Client: What surface of the target does this nanobody cover? The target is an MmcQ/YjbR family DNA-binding protein from Bacilli.

Target sequence: MITRDELIESITEIFNSQPEYPFKKFPTYAVFRHKRNKKWFAIITDVAKEKIGLSGKEKIDIIGIKLNSDLIALLLTKEGYFPAYHMNKEHWVSISLEAVTKKELLQWVEESYLLTK

Starting nanobody: DVQLVESGGGLVQAGGSLGLSCAASGTNSSRYTAGWYRQAPGKQREMVATSLRTGFLVYADSAKGRFTISRDNAKNTVYLQMNSLKPEDTAVYYCNYVTEEGGDREEHYWGQGTQVTVSS

Predicted starting complex, target first:
């Protein structure tokens, strides 16, 4: 299990990409983008559990990443993966930081990074 | 041209095992996400297992613990080892390579498929 801050630090170091905070209404939402083409490859936000079909009203941290559509369809059958929040649902998937290991999260970020490069 | 040829299908009794192979030509397999899909009669094609370029492996819940995807990039070959087979696994199995072009378009290459039939 990885915290939001630990994930941000890991992505920053591994992908040599600084987080951006472009949303005034949501100052903690972190976006990672490529410098050359400006495409986003990761977004770290939060969501109330009830809004993604889970029991409870507390907010949990999620990361949005871009993947191919067949892989998204498969992942949505698994625990910890949800339809994209705030992003195009056909090309993005949301992942719970508490339900998926650090290693797995970083592997998904890498795939998104390569896909958007 | 990229060409994918599956082999290893056949008839097997429930509880048995089969190994599938997918030989690629016309490309370097290490640059692709490689996967196995299957299609049973009257059903839509579904992803069974995929091997990302990063080496990360992902399985459908129906395959997890029973099937193993692997690849040998030196031989341009992707494998699917299927153990503890059930009649529900009866399908045509297809290998797939998908490539990325730095953008919005996925390009898929498919084999012709190999039949797997599991008798009760």
């Amino acid at each position: 299990m990885i915290t939001r801050d630990e994930l941000i630090e890991s992505i920053t170091e591994i992908f040599n990409s600084q987080p951006e905070y472009p949303f005034k209404k949501f100052p903690t939402y972190a976006v990672f983008r490529h410098k050359r083409n400006k495409k986003w490859f990761a977004i770290i936000t939060d969501v109330a559990k009830e809004k993604i079909g889970l029991s409870g009203k507390e907010k949990i941290d999620i990361i949005g990443i871009k993947l191919n559509s067949d892989l998204i369809a498969l992942l949505l059958t698994k625990e910890g993966y949800f339809p994209a929040y705030h992003m195009n649902k056909e090309h993005w998937v949301s992942i719970s930081l508490e339900a998926v290991t650090k290693k797995e999260l970083l592997q998904w970020v890498e795939e998104s990074y390569l896909l958007t490069k | 041209d990229v060409q994918l040829v599956e082999s290893g299908g056949g008839l097997v009794q429930a509880g048995g095992s089969l190994g599938l192979s997918c030989a690629a030509s016309g490309t370097n397999s290490s640059r692709y996400t490689a996967g196995w899909y299957r299609q049973a009669p009257g059903k839509q094609r579904e992803m069974v297992a995929t091997s990302l370029r990063t080496g990360f492996l992902v399985y459908a819940d129906s395959a997890k613990g029973r099937f193993t995807i692997s690849r040998d990039n030196a031989k341009n070959t992707v494998y699917l080892q299927m153990n503890s087979l059930k009649p529900e696994d009866t399908a045509v199995y297809y290998c797939n390579y998908v490539t990325e072009e730095g953008g919005d378009r996925e390009e898929h290459y498919w084999g012709q498929g190999t039949q797997v039939t599991v008798s009760s």

Consultant: It mainly covers two helical stretches, where hydrophobic Leu71, Leu74 and Trp108 lie among charged residues such as Asp70, Lys78 and Glu111. The nanobody meets them with CDR2 and nearby framework, while CDR3 reaches toward target Lys66 and Asn68. Numbering is sequential along each chain, not by an antibody scheme. All structures and binding effects here are computed, not measured.

Client: Consider F56L/V98L in the binder. Does it raise, lower, or preserve binding?

Consultant: It raises predicted binding. In CDR2, Leu56 lies against target Glu104, Gln107 and Trp108, as the phenylalanine does. In CDR3, the longer Leu98 rests on target Asn68, which valine only grazes. Binder Leu52 also gains target Leu71, and binder Thr54 gains contact with Glu111 and a backbone hydrogen bond to Gln107. CDR2 may be seating more closely, though neither replacement can be credited alone. This mutant becomes the parent sequence.

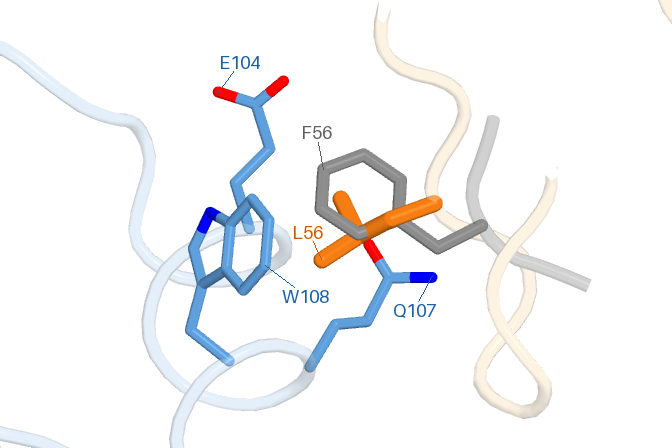
F56L beside Glu104, Gln107 and Trp108, with the old side chain gray, the new one orange and target residues blue. Throughout, dashed lines are the polar contacts of just the one model drawn; the text follows the consensus of the predictions, so the two can differ.

Client: Might you tell me if R53V makes this a weaker binder?

Consultant: Not weaker; it is predicted to be stronger, in fact. Arg53 in CDR2 forms a salt bridge with target Glu111 and touches Leu114. Valine gives up the bridge, keeps the Leu114 contact and makes a backbone hydrogen bond to Glu111. A compact nonpolar group may suit that leucine better than a long, flexible, charged one. Val53 is carried forward.

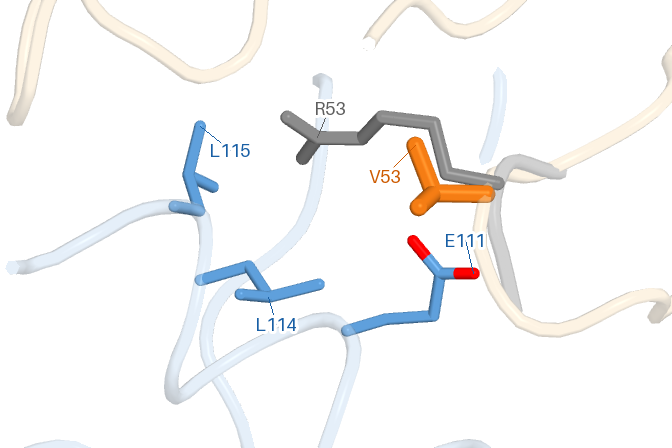
R53V with target Glu111, Leu114 and Leu115.

Client: Which direction does affinity move with V53I/T54S/G103D?

Consultant: Downward, in the prediction. Ile53 reaches target Leu115 as well as Leu114, but Ser54 loses threonine's hold on target Gln107, and Asp103 in CDR3 loses glycine's faint contacts. The binder shifts, parting its Met47 and Val58 from target Leu74 and breaking the backbone hydrogen bond between its Tyr59 and target Lys78. Those losses plausibly outweigh the gain.

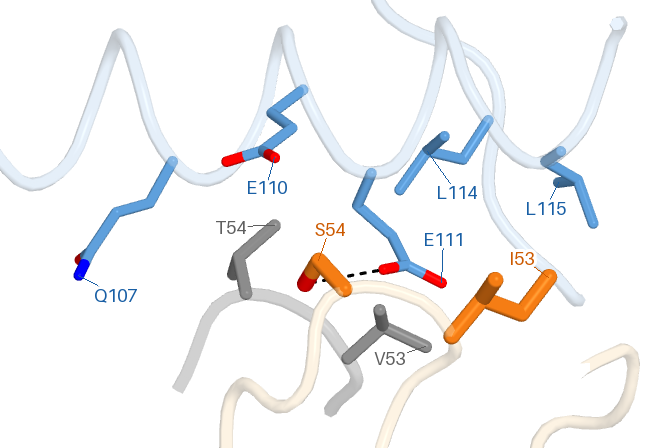
T54S and V53I with target Gln107, Glu110, Glu111, Leu114 and Leu115.

Client: Does G55R/D104L/E106S bind less well than the parent sequence?

Consultant: Yes, less well, as modelled. In CDR3, Leu104 cannot keep aspartate's salt bridge to target Lys39, and the short Ser106 loses glutamate's hydrogen bond and packing with target Asn68. Arg55 in CDR2, like glycine, only brushes target Gln107. The lost polar contacts are a likely cause, but replacing the glycine may contribute.

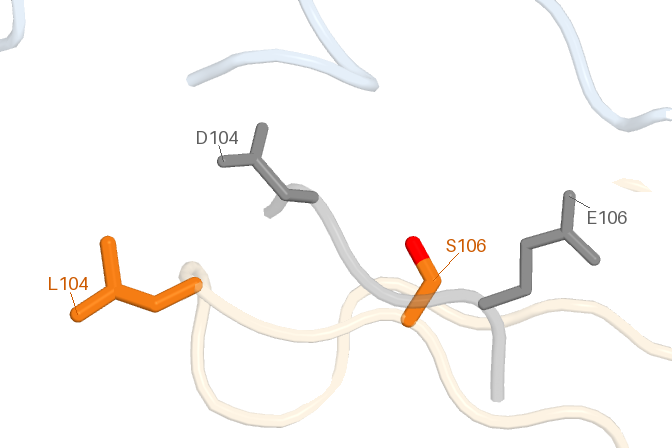
E106S and D104L, with the old binder laid onto the new pose and no target residue near enough to draw.

Client: Hypothetically, would T54S alone make binding worse or better?

Consultant: Worse, by computation. Serine keeps threonine's hydrogen bonds and its contacts with target Gln107, Glu110 and Glu111, and even adds a bond to the Gln107 backbone. The contacts therefore don't explain the drop. Threonine's extra methyl may fill space or steady the loop.

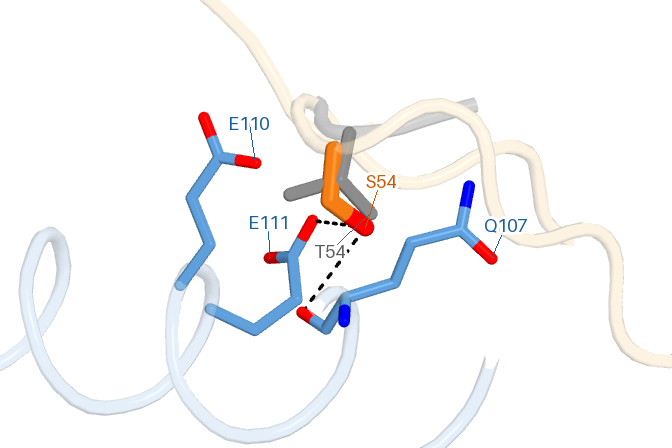
T54S with target Gln107, Glu110 and Glu111.

Client: Can you tell me whether L52V damages the interface?

Consultant: No, binding is expected to hold. The shorter valine no longer reaches target Leu71 but stays against Trp108 and Glu111, while binder Thr54 adds a hydrogen bond to the target's Gln107 backbone. A smaller hydrophobic residue seems adequate here, but with no clear gain the parent sequence keeps leucine.

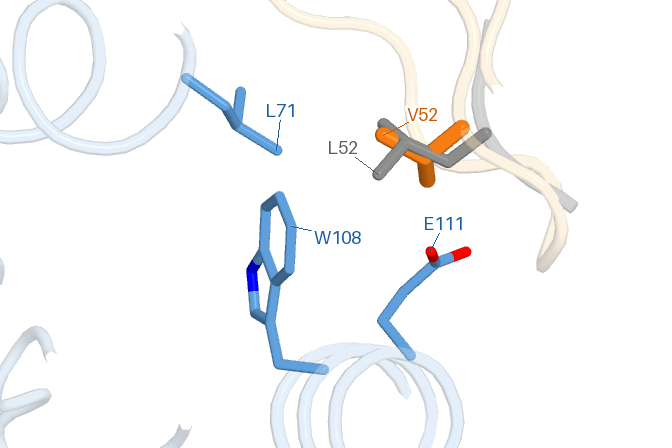
L52V with target Leu71, Trp108 and Glu111.

Client: Consider V58L/Y59I/G103R. Does it raise, lower, or preserve binding?

Consultant: It preserves predicted binding. Val58 in CDR2 sits among target Leu71, Leu74, Leu75 and Trp108; leucine trades Leu71 for Lys78 and keeps the rest. Ile59 retains the hydrogen bond to target Lys78, which uses the backbone and so need not depend on tyrosine. Arg103 finds no lasting partner. The parent sequence stays.

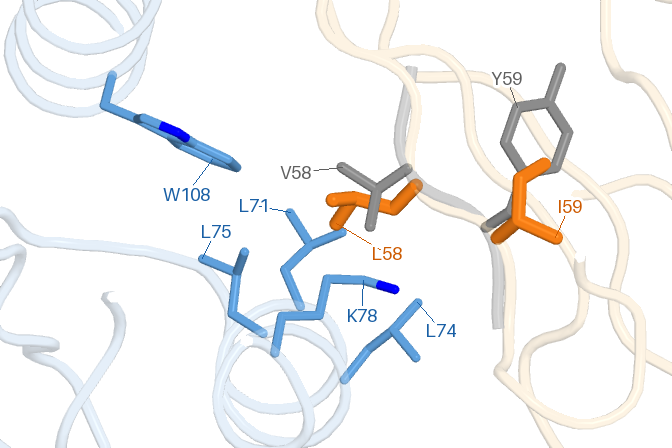
V58L and Y59I with target Leu71, Leu74, Leu75, Lys78 and Trp108.

Client: I wonder whether L52N/G55F makes this a weaker binder.

Consultant: Yes, a far weaker one in the prediction. Asn52 keeps target Glu111 but loses Leu71 and Trp108, probably because a polar amide is a poor match for their nonpolar surfaces. Phe55 merely skims target Glu111, so its ring offers little in return. Either replacement could carry part of the cost.

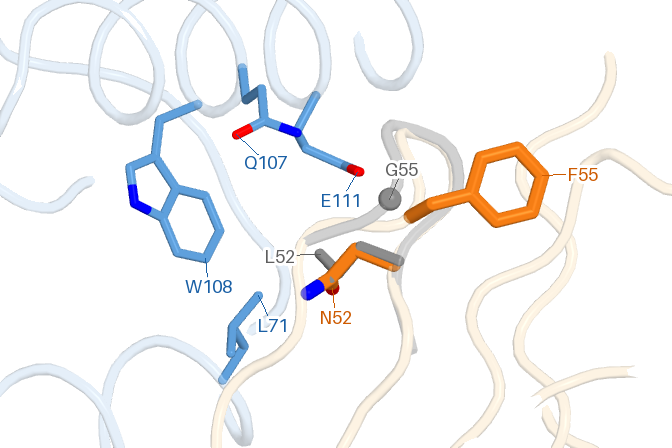
L52N and G55F with target Leu71, Gln107, Trp108 and Glu111.

Client: Which way does affinity move with T54S/G103D/D104G?

Consultant: Downward, as computed. Gly104 gives up the salt bridge to target Lys39, and Asp103 hardly reaches that lysine, so moving the negative charge one position along does not restore the pairing. Ser54 keeps threonine's contacts, but it is unfavorable alone, which leaves the cost of the lost bridge uncertain.

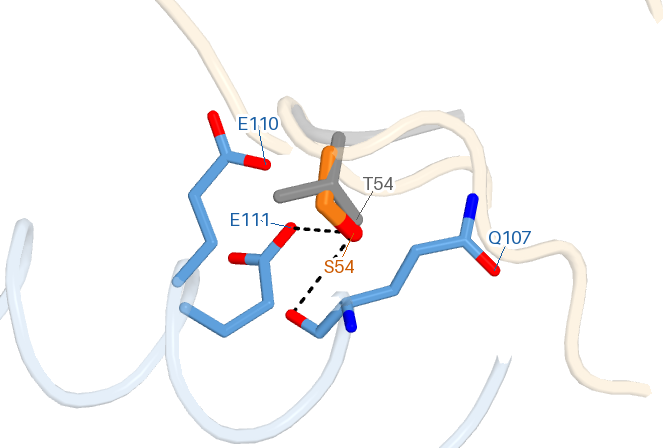
The T54S replacement beside target Gln107, Glu110 and Glu111.

Client: Does the G55L mutant bind less well than the parent sequence?

Consultant: Yes, it is predicted to. Both glycine and leucine only graze target Gln107, so the contacts give no reason. Glycine allows backbone angles that strain other residues, and CDR2 may need that freedom. This would also fit the mutants containing Arg55 and Phe55.

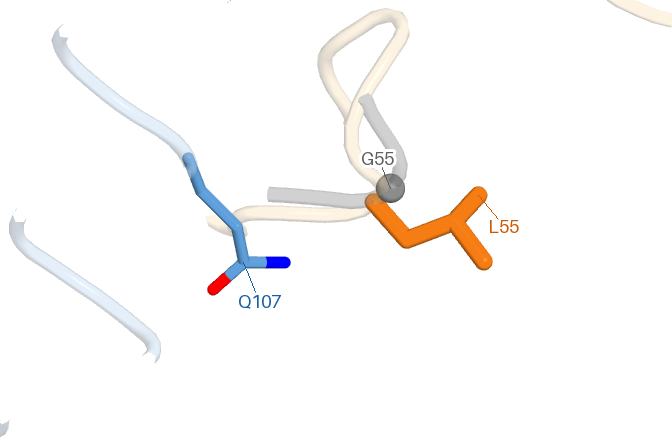
G55L with target Gln107.

Client: Would V58W make binding worse or better?

Consultant: Far worse, as modelled. Valine fits among the target's Leu71, Leu74, Leu75 and Trp108, whereas with tryptophan the binder has no reliable placement, so there are no new contacts to read. Since leucine is tolerated here, the likely trouble is the bulk of the indole ring.

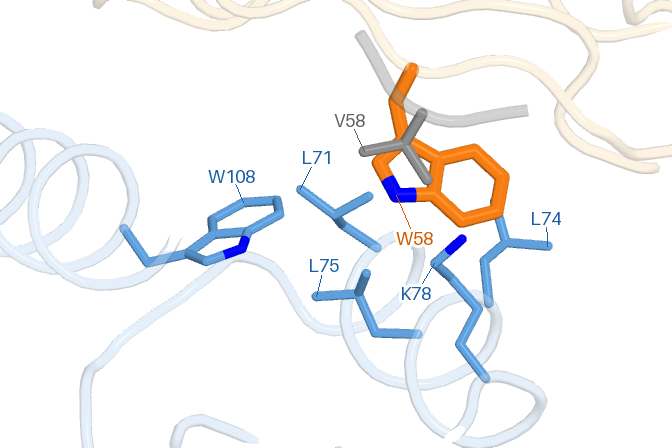
V58W with target Leu71, Leu74, Leu75, Lys78 and Trp108.

Client: Could you tell me whether L52W/T54N/V58Y damages the interface?

Consultant: Yes, predicted binding suffers greatly, and no trustworthy arrangement of the complex emerges. In the parent sequence, Leu52 and Val58 share target Leu71 and Trp108, while Thr54 bonds to target Gln107 and Glu111. Large rings may crowd that patch and asparagine may upset the bonding, but their effects cannot be separated.

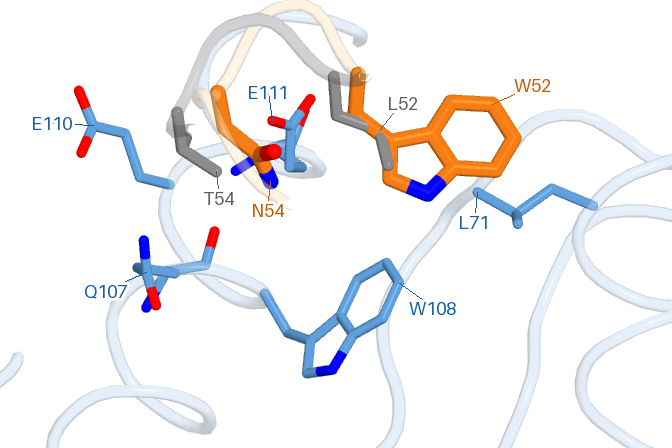
T54N and L52W, with the mutant laid onto the earlier design's pose, beside target Leu71, Gln107, Trp108, Glu110 and Glu111.

Client: Consider E100N/G102P/E107V. Does it raise, lower, or preserve binding?

Consultant: It raises computed binding. All three lie in CDR3. Glu100 only brushes target Leu114, whereas Asn100 settles against Leu115. Binder positions 102 and 107 have no lasting target contact before or after. Shedding negative charge near an acidic helix may help, and proline may stiffen the loop, but no single replacement is isolated. All three join the parent sequence.

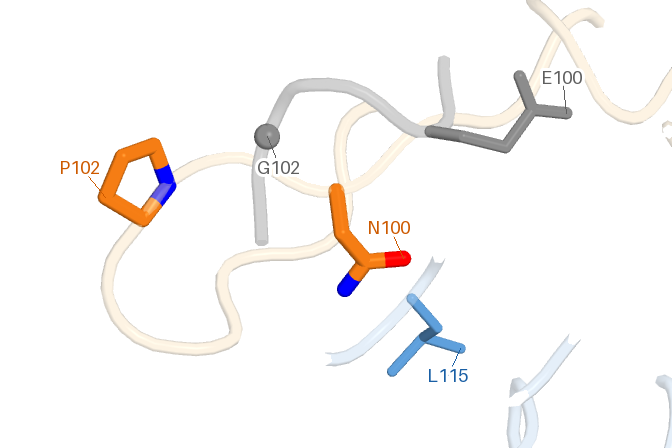
E100N and G102P with target Leu115, the old binder laid onto the new pose.

Client: Might T54S/T99E make this a weaker binder?

Consultant: Yes, weaker in the prediction. Ser54 retains the contacts with target Gln107, Glu110 and Glu111, and CDR3 position 99 stays out of steady contact either way. However, binder Asp104 loses its salt bridge to target Lys39. The new glutamate may disturb CDR3, though the serine could account for the decline by itself.

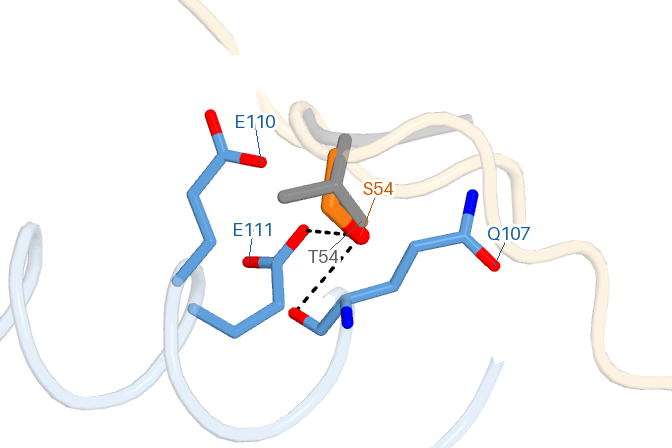
T54S against target Gln107, Glu110 and Glu111.

Client: Which direction does affinity move with R31K/G103D?

Consultant: Nowhere much; predicted affinity stays put. Neither arginine nor lysine at CDR1 position 31 engages the target, and Asp103, like glycine, just skims target Lys39. Binder Val58 picks up target Lys78 without evident benefit, and the mutant is not carried forward.

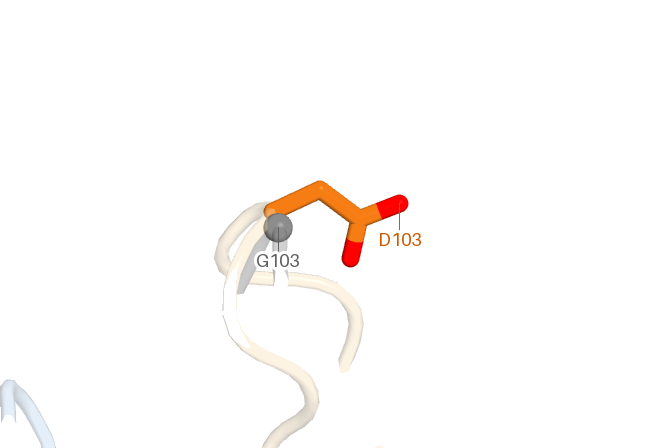
G103D, with no target residue close enough to draw.

Client: Does L56D/Y59D bind less well than the parent sequence?

Consultant: Yes, far less well by computation, with no dependable binding position. Leu56 ordinarily lies against target Glu104, Gln107 and Trp108, so aspartate would put a negative charge beside both a glutamate and an aromatic ring. That is a plausible cause, although Asp59 might also unsettle the backbone bond to target Lys78.

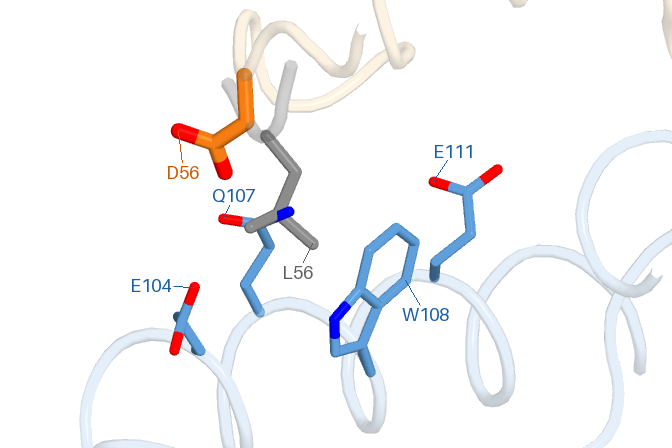
L56D with target Glu104, Gln107, Trp108 and Glu111.

Client: Hypothetically, would R31K alone make binding worse or better?

Consultant: Neither, as modelled. The replacement keeps the positive charge at a position with no steady target contact, so it probably changes little at the interface. Arg31 stays.

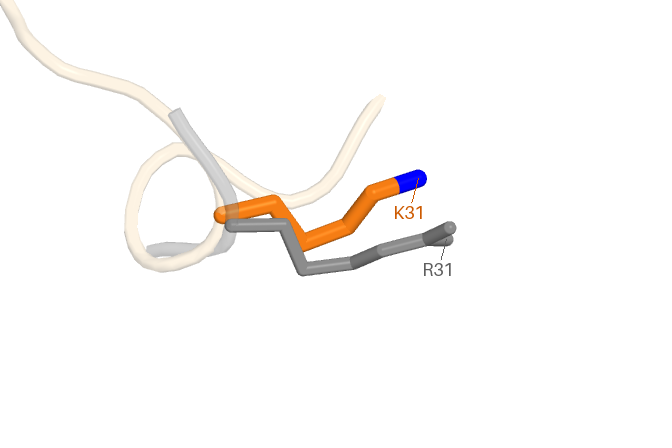
R31K, with no target residue near enough to be shown.

Client: Which design comes out best overall?

Consultant: The one carrying R53V/F56L/V98L/E100N/G102P/E107V. It is predicted to bind far better than the starting nanobody, and its interface is modelled with confidence.

Its sequence: DVQLVESGGGLVQAGGSLGLSCAASGTNSSRYTAGWYRQAPGKQREMVATSLVTGLLVYADSAKGRFTISRDNAKNTVYLQMNSLKPEDTAVYYCNYLTNEPGDREVHYWGQGTQVTVSS

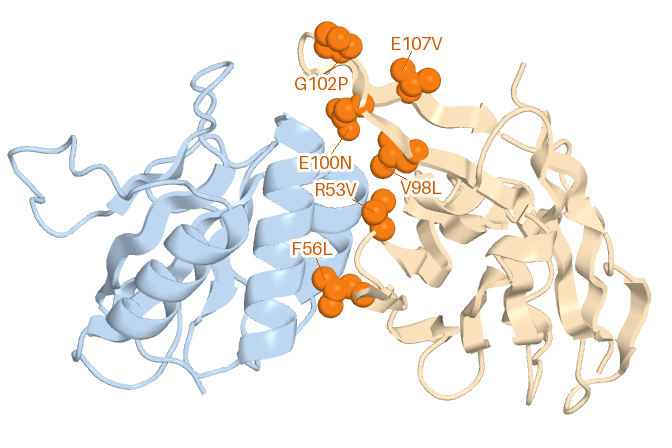
The whole final complex, with the target pale blue, the binder pale orange and side chains that differ from the start as orange spheres.

Client: So what does this target want from a binder?

Consultant: The predictions favor a CDR2 with modestly sized aliphatic side chains: Leu52, Leu56 and Val58 around target Trp108 and its neighboring leucines, and Val53 against target Leu114. They prefer threonine to serine at binder position 54, bonding to target Gln107 and Glu111, and glycine at 55.

Around that core, the favored design pairs binder Tyr37 with target Asp70, lays Met47 on target Leu71 and Leu74, and holds target Lys78 through Asp61 and the backbone of residue 59. Its CDR3 places Leu98 and Glu106 on target Asn68, Asn100 on Leu115, and Asp104 by target Lys39 and Lys66, though those positions are only varied in combination.

The predictions argue against large aromatics at binder position 58 and any of the tried side chains at 55. Less certainly, they disfavor polar or bulky residues at 52, negative charge at 56, and removing the acids at 104 and 106.